# Side-chain recognition between a minibinder and an ACT domain-containing protein

The target is an ACT domain-containing protein from Actinomycetes.

Target sequence: MDTPTERPVRARPTGDDVATAHPQDLEVRLPDRPGALADLGQALGERGVSLEGGGVFTRGGQAVAHYLVDDGPAALAAVAAAGLGPALARDVVMARLDQGTPGQLGALARLLGDAEVNVEAQYSDHAGNLVLLVADRHLAACREVIRAWRRR

Starting binder sequence: DEDLFSFLSDKELKALFQWRDFLDEYDDIKYRDQVFEGFYVYLYENNPDASDDEIDAALYYAFFD

Folding the sequences together gives this model.
């Protein structure tokens, strides 16, 4: 038997320290049928996981949910315990757009495209921040585009 | 005597390999670590007679081996 990573006896993930968690995109594969979103919402609610933005979309007979959560490990535990998924918690890039100027999302999206950064999902959180989900290999480039954008 | 998964229900076993197959599409170890932690809670809660070593071995083999 290979030696696994050491863990405390009956270790449990803790949700008690939610205030220090970093927001992540919970990406969940769901069956494309009535009640699937309700099942997800119930599972997350029972474990105290708040959804801070996102949505669910159907493609090819499968629903894919993207929801911003403050505690990715707790959300994954809730999904697994409910028999849902598979899922992961993915890092995101966040930005604030100048709401007084039309066309800001389009202009930013152009810059991301010029940098060869494909956006897999885009939504807003409940505080009005833009949330961008990109492949992990594009996170640094995406952050640089956002940094440059903010200096404009 | 490598029946690492014998304590798992059919539902648990199906989920374990479904999530593993999904994670095989991602190269970053951080996703396997986070899923390992979430599944540990799931298996711990539903398998009170399993030892910590049994749960660890099953998850390690599925996600890291």
């Amino acid at each position: 038997m290979d030696t696994p990573t050491e863990r405390p006896v009956r270790a449990r993930p803790t949700g008690d320290d939610v205030a220090t968690a970093h927001p992540q995109d919970l990406e969940v594969r769901l069956p494309d049928r009535p009640g699937a979103l309700a099942d997800l919402g119930q599972a997350l609610g029972e474990r105290g996981v708040s959804l801070e933005g996102g949505g669910v979309f159907t493609r090819g007979g499968q629903a894919v949910a993207h929801y911003l959560v403050d505690d990715g490990p707790a959300a994954l535990a809730a999904v697994a315990a409910a028999g849902l998924g598979p899922a992961l918690a993915r890092d995101v890039v966040m930005a604030r757009l100048d709401q007084g100027t039309p066309g800001q999302l389009g202009a930013l999206a152009r810059l991301l495209g010029d940098a060869e950064v494909n956006v897999e999902a885009q939504y807003s959180d409940h505080a009005g921040n833009l949330v961008l989900l990109v492949a992990d290999r594009h996170l640094a480039a995406c952050r640089e585009v956002i940094r440059a954008w903010r200096r404009r | 005597d490598e029946d690492l998964f014998s304590f798992l229900s059919d539902k648990e076993l199906k989920a374990l390999f479904q999530w593993r197959d999904f994670l095989d599409e991602y190269d970053d170890i951080k996703y396997r670590d986070q899923v390992f932690e979430g599944f540990y809670v799931y298996l711990y809660e539903n398998n009170p007679d399993a030892s910590d070593d049994e749960i660890d071995a099953a998850l390690y083999y599925a996600f890291f081996d």

Every structure and outcome described here comes from computational prediction, and none has been measured in an experiment.

## The binder's N-terminus and the contacts around target L88

The first mutant changes D to E at position 3 of the binder and is predicted to be neutral. Neither side chain makes a lasting contact with the target from this loop, so lengthening the acid has little to act on. The starting design remains the parent sequence, the best so far and the basis for comparison.

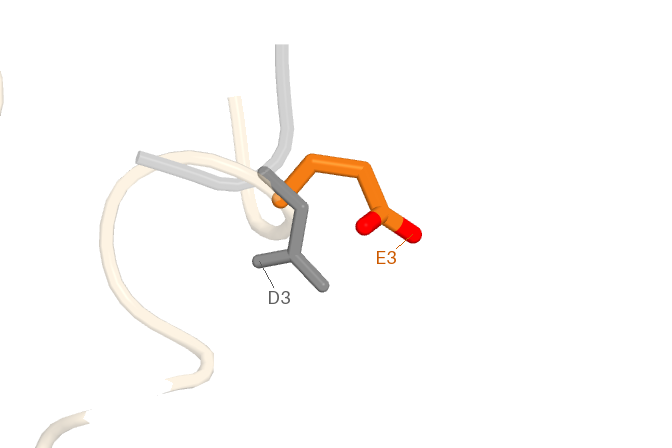
D to E at position 3, with no target residue near enough to draw; close-ups show the old side chain in gray, the new in orange and target residues in blue. Dashes in these pictures mark polar contacts in a single prediction; the discussion ignores those that don't recur across predictions.

Combining K to R at position 30 with Y to F at position 40 is expected to reduce affinity. Both sites lie in the binder's second helix. R30 keeps the lysine's salt bridges to target D91 and D136, while F40 gives up the tyrosine's faint contact with target R7 and R10. Either mutation could be responsible, and neither is kept.

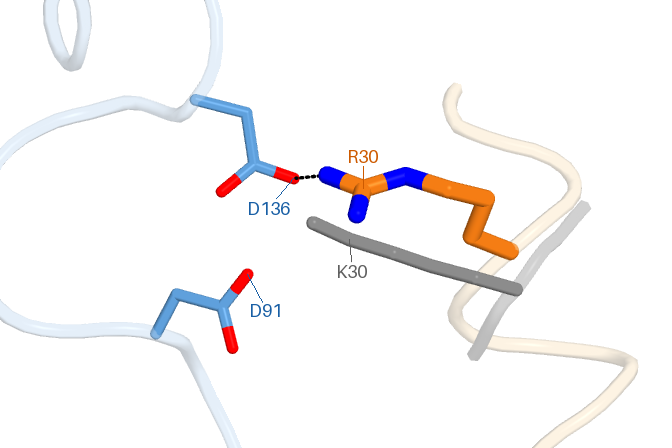
K to R at position 30, with target D91 and D136.

L to M at position 23, in the first helix, leaves the ranking about the same. The leucine only grazes target L88, and the methionine finds no regular partner. Elsewhere, binder Q34 trades contact with target L76 for a hydrogen bond to target Q24. The parent sequence is unchanged.

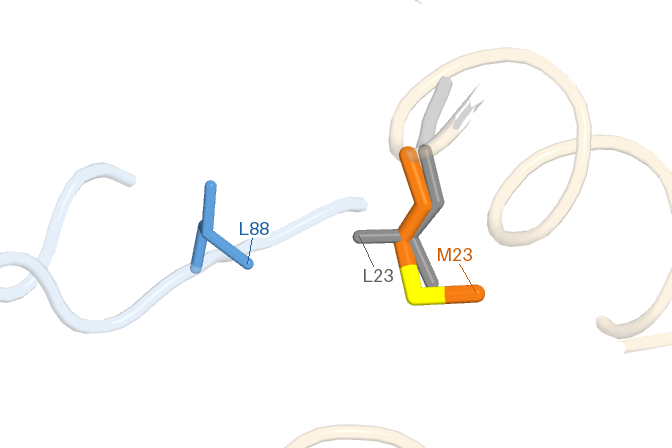
L to M at position 23, with target L88.

For F to Y at position 22, also in the first helix, the predicted effect is negligible. Both rings lie against target R29, P86, A87 and L88, and the added hydroxyl forms a hydrogen bond to target E27. That bond may merely repay the cost of taking the polar groups out of water. F22 stays.

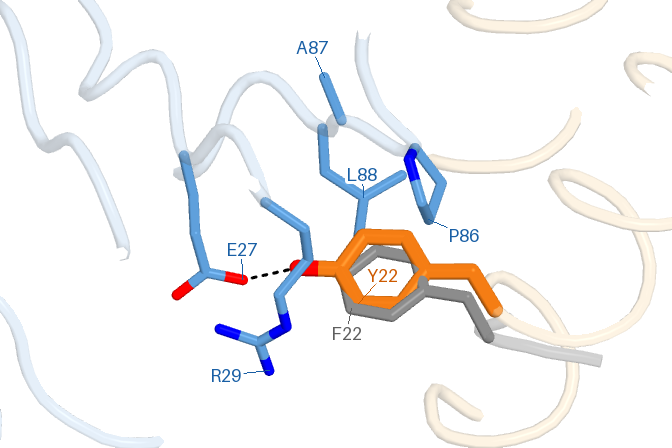
F to Y at position 22, with target E27, R29, P86, A87 and L88.

## The target's A80 helix and its neighboring loops

F to E at position 39 is predicted to be strongly deleterious and is discarded. The phenylalanine, in the second helix, covers target A80; with glutamate, no reliable binding arrangement emerges. An alanine methyl group offers a carboxylate no compensation for lost water, and the ring may also support the binder's own fold.

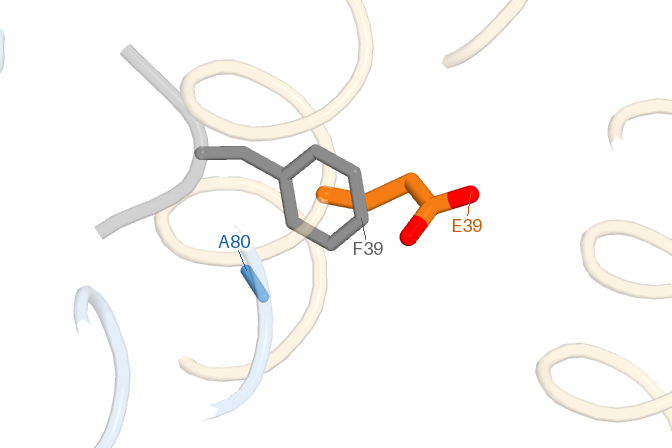
F to E at position 39, with target A80.

The mutant with A to F at position 50 ranks level with the parent sequence. In this loop, the alanine's backbone forms a hydrogen bond to target R10. Phenylalanine loses it and settles against nothing on the target, which suggests that the bond contributes little. The mutation is not adopted.

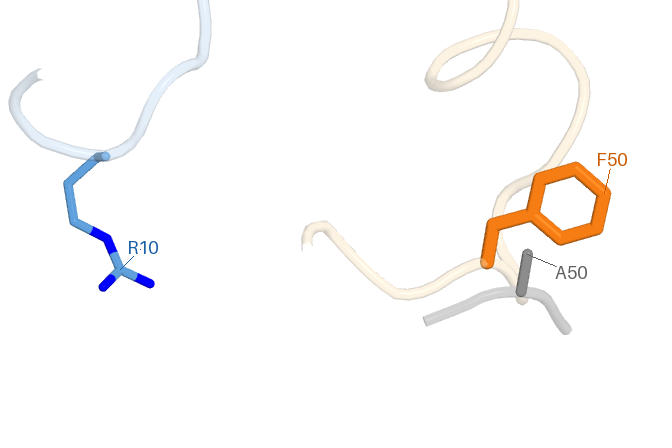
A to F at position 50, with target R10.

Q to E at position 18 is expected to leave affinity essentially unchanged. The glutamine rests on target P86 from the first helix, whereas glutamate only brushes it. This contact appears to tolerate loosening, and the parent sequence keeps Q18.

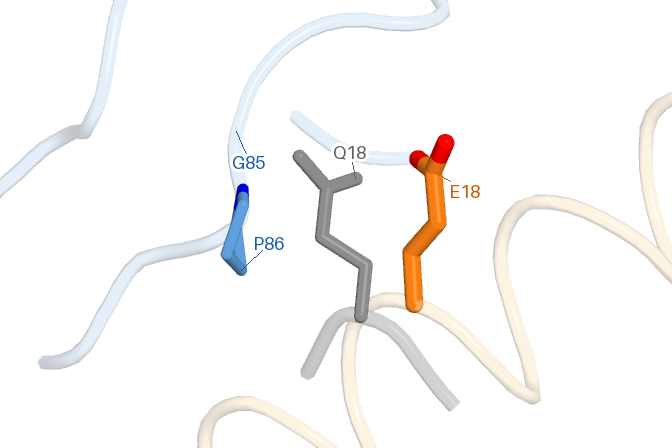
Q to E at position 18, with target G85 and P86.

The predicted effect of Y to Q at position 42, in the second helix, is negative. Glutamine still reaches target A80 and A81, as tyrosine does, and binder E37 gains a salt bridge to target R12. A flexible amide probably covers these alanines less well than a broad ring, so touching the same residues need not be equivalent. Y42 is retained.

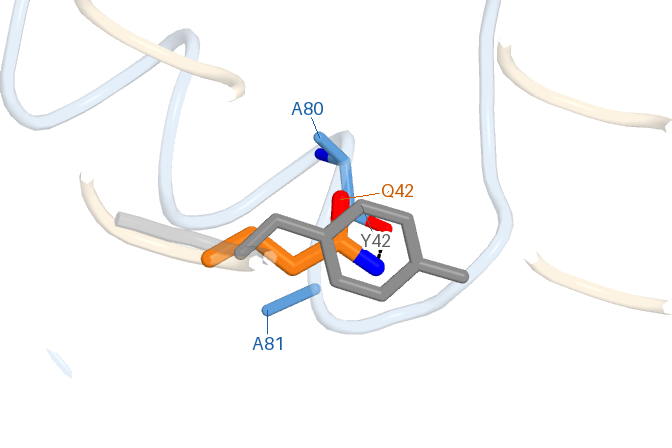
Y to Q at position 42, with target A80 and A81.

A mutant pairing F to M at position 22 with G to Y at position 38 ranks worse and is set aside. M22 keeps the phenylalanine's partners and adds target E27. In the second helix, Y38 presses against target P73, L76 and A77, where glycine barely approached P73 and A77. The binder repositions, gaining a salt bridge from its E25 to target R29, but its F39 leaves target A80 and its V41 leaves A77. The new bulk may wedge the helices apart, although the loss of the F22 ring could also contribute.

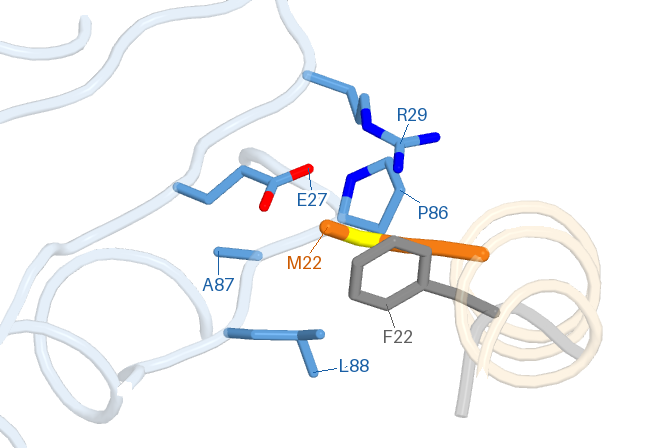
F to M at position 22, with target E27, R29, P86, A87 and L88.

Y to E at position 42 is expected to reduce affinity. Glutamate forms a salt bridge with target R47 and still touches A81, but no longer covers A80; binder E37 also pairs with target R10. As with glutamine, new charge pairs apparently cannot replace the aromatic surface, and the tyrosine stays.

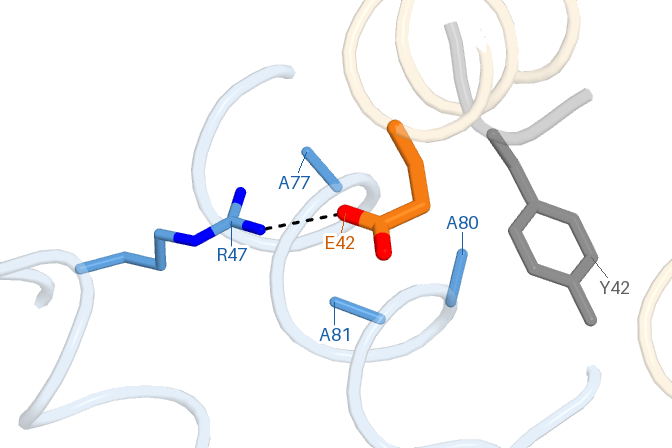
Y to E at position 42, with target R47, A77, A80 and A81.

## The target's N-terminal segment

D to N at position 56, in the third helix, is predicted to be neutral. With the charge removed, the side chain's contact moves from target P4 to V9. Binder Y40 also meets target R12, and binder Y60 and F64 meet R7. This segment may be flexible enough to exchange partners at little gain or cost. The parent sequence stands.

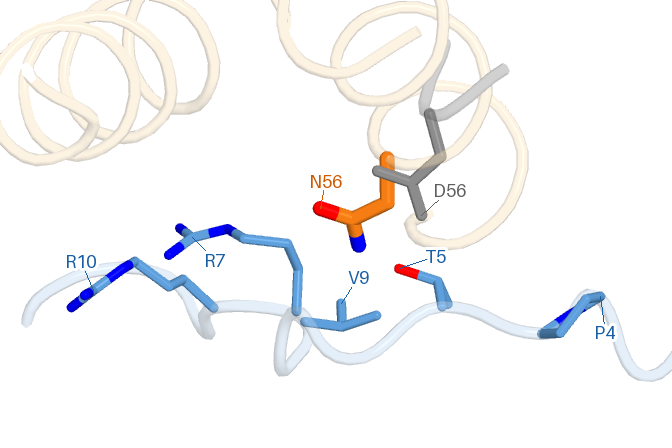
D to N at position 56, with target P4, T5, R7, V9 and R10.

## The binder's first helix and the surface from target L76 to L88

Together, W to K at position 19 and L to F at position 23 rank far worse, and both are dropped. In the parent sequence, W19 spans target L76, V79, A80, G85, P86 and A87, while L23 skims L88. The mutant yields no dependable model of the complex. Replacing a large ring with a charge on this nonpolar patch is the likelier cause, though neither mutation is tested alone.

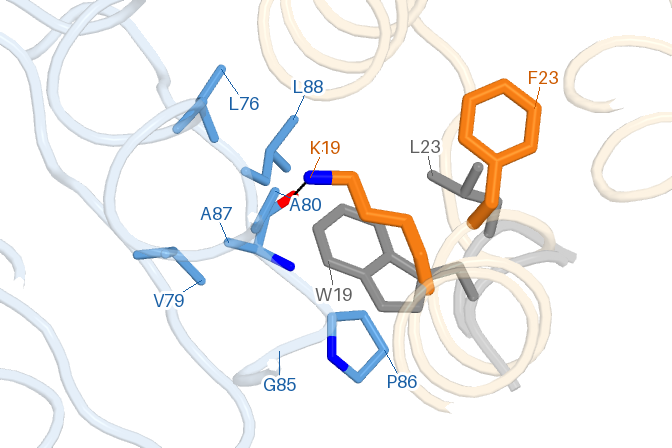
W to K at position 19 and L to F at position 23, with target L76, V79, A80, G85, P86, A87 and L88.

A to Q at position 15 is expected to enhance affinity. Alanine makes no persistent contact, but the longer glutamine forms a hydrogen bond to the backbone of target A80, plausibly fastening the edge of the nonpolar patch. The binder resettles: its V35 meets target L88, while its Q34 loses contact with target L76 and A89, including the hydrogen bond to the A89 backbone. This mutant becomes the parent sequence.

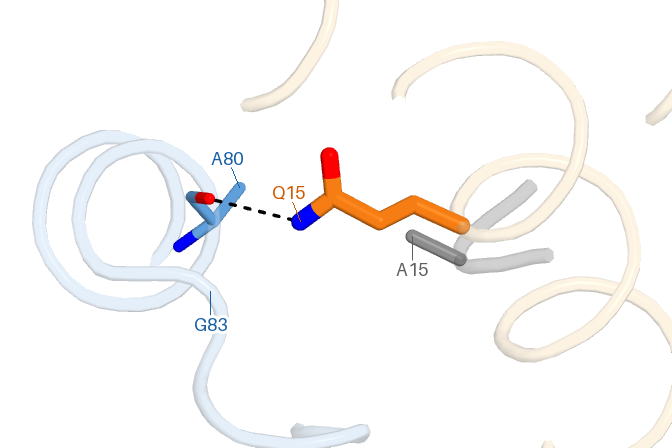
A to Q at position 15, with target A80 and G83.

With F to K at position 22 and K to E at position 30, the predicted effect is strongly negative, and no credible complex is obtained. Lysine replaces the ring lying on target R29, P86, A87 and L88, putting a positive charge near an arginine. Glutamate replaces the salt-bridge partner of target D91 and D136 with a like charge. Either could be disruptive, and neither is carried forward.

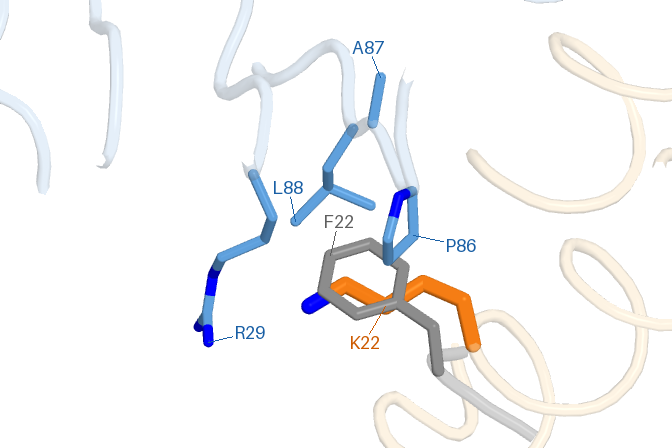
F to K at position 22, with target R29, P86, A87 and L88.

## The binder's second helix

Y to F at position 31 combined with Y to D at position 42 is predicted to be highly deleterious. Y31 lies against target L88 and R90 and forms a hydrogen bond to R90, which needs a hydroxyl that phenylalanine lacks. Aspartate puts a short acid where Y42 covered target A80 and A81. The mutant's placement cannot be modelled with confidence. The earlier results at position 42 cast suspicion on the aspartate without isolating it, and the parent sequence keeps both tyrosines.

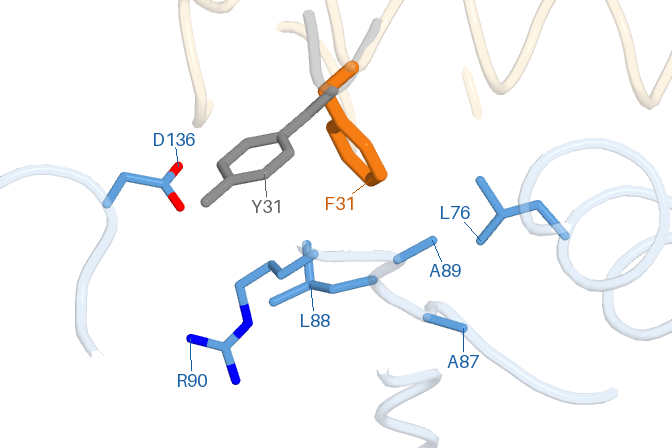
Y to F at position 31, with target L76, A87, L88, A89, R90 and D136.

Q to A at position 34 is predicted to be beneficial. In the current parent sequence, the glutamine makes only glancing contact with target Q24, G72, P73, L76 and A89. Alanine sits against P73 as the binder adjusts its position. Removing a polar side chain that has lost its hydrogen bond may allow a closer fit, and alanine also favors helix formation. A34 joins Q15 in the parent sequence.

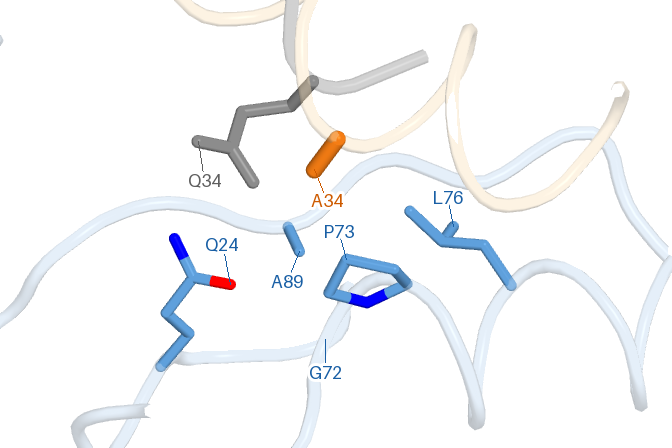
Q to A at position 34, with target Q24, G72, P73, L76 and A89.

The mutant carrying Y to A at position 31 and V to I at position 41 ranks better. Y31 had rested on target L88, whereas alanine only skims L88, A89 and R90. V41 had scarcely reached target R47, whereas isoleucine lies against P73 and A77. The binder moves again, and its A34 leaves P73. Less bulk at one site and more nonpolar reach at the other may seat the helix better, but their contributions cannot be separated. Both enter the parent sequence.

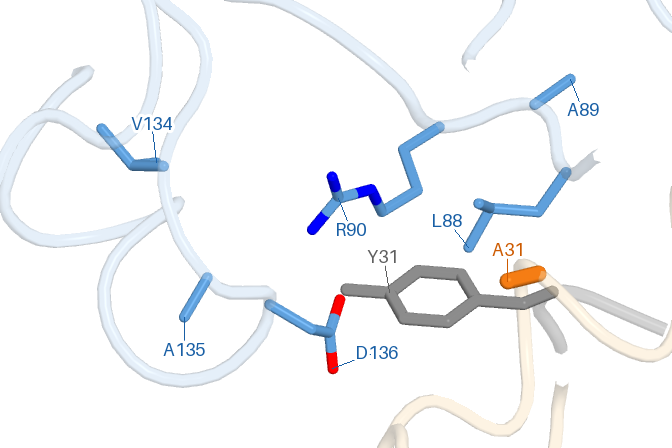
Y to A at position 31, with target L88, A89, R90, V134, A135 and D136.

## The binder's N-terminal loop

In this background, D to E at position 3 again has no appreciable predicted effect. Both acids remain without a stable partner on the target, and D3 is kept.

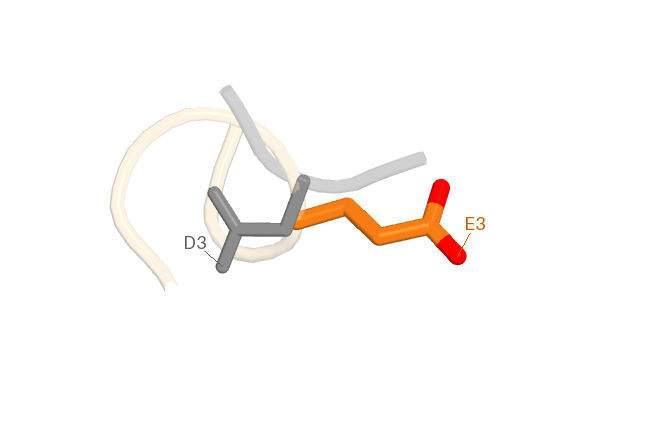
D to E at position 3, with no target residue close enough to draw.

## What the target wants from a binder

The best design carries A to Q at position 15, Y to A at position 31, Q to A at position 34 and V to I at position 41. It ranks far better than the starting design, and its interface is predicted with confidence.

Final binder sequence: DEDLFSFLSDKELKQLFQWRDFLDEYDDIKARDAVFEGFYIYLYENNPDASDDEIDAALYYAFFD

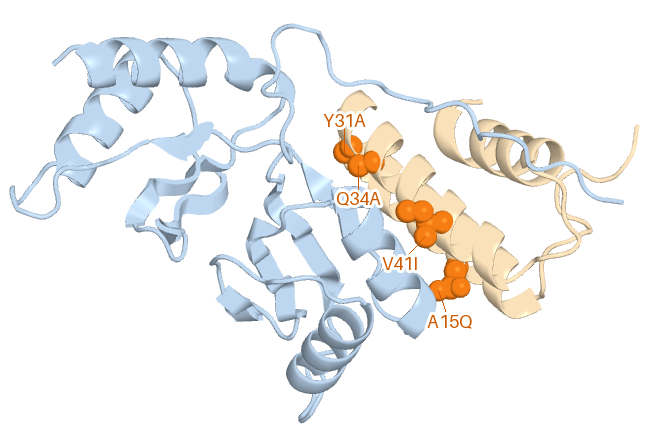
The whole final complex, with the target in pale blue, the binder in pale orange and side chains that differ from the start as orange spheres.

The predictions favor aromatic cover for the target's nonpolar surface. Binder W19 spans target L76, V79, A80, P86 and A87; F22, or equally tyrosine, lies across R29 and P86 to L88; and F39 and Y42 cover A80, with Y42 extending to A81. Aliphatic residues complete the fit, with binder V35 on target L76 and L88, and I41 on P73 and A77. Alanine is favored at binder position 34 and, at least alongside I41, at position 31.

Polar groups suit the rim in these models. Binder Q15 bonds to the backbone of target A80, and binder Y26 to target E27 and R29. Binder K30, D33 and E45 pair with target D136, R10 and R47, respectively.

The predictions argue against an acid at binder position 39 and a polar replacement for the ring at 42, even one that gains a salt bridge. On the less direct evidence of paired mutations, they also disfavor lysine at 19 or 22, an acid at 30 and bulk at 38. The substitutions tried at positions 3, 18, 50 and 56 make little predicted difference.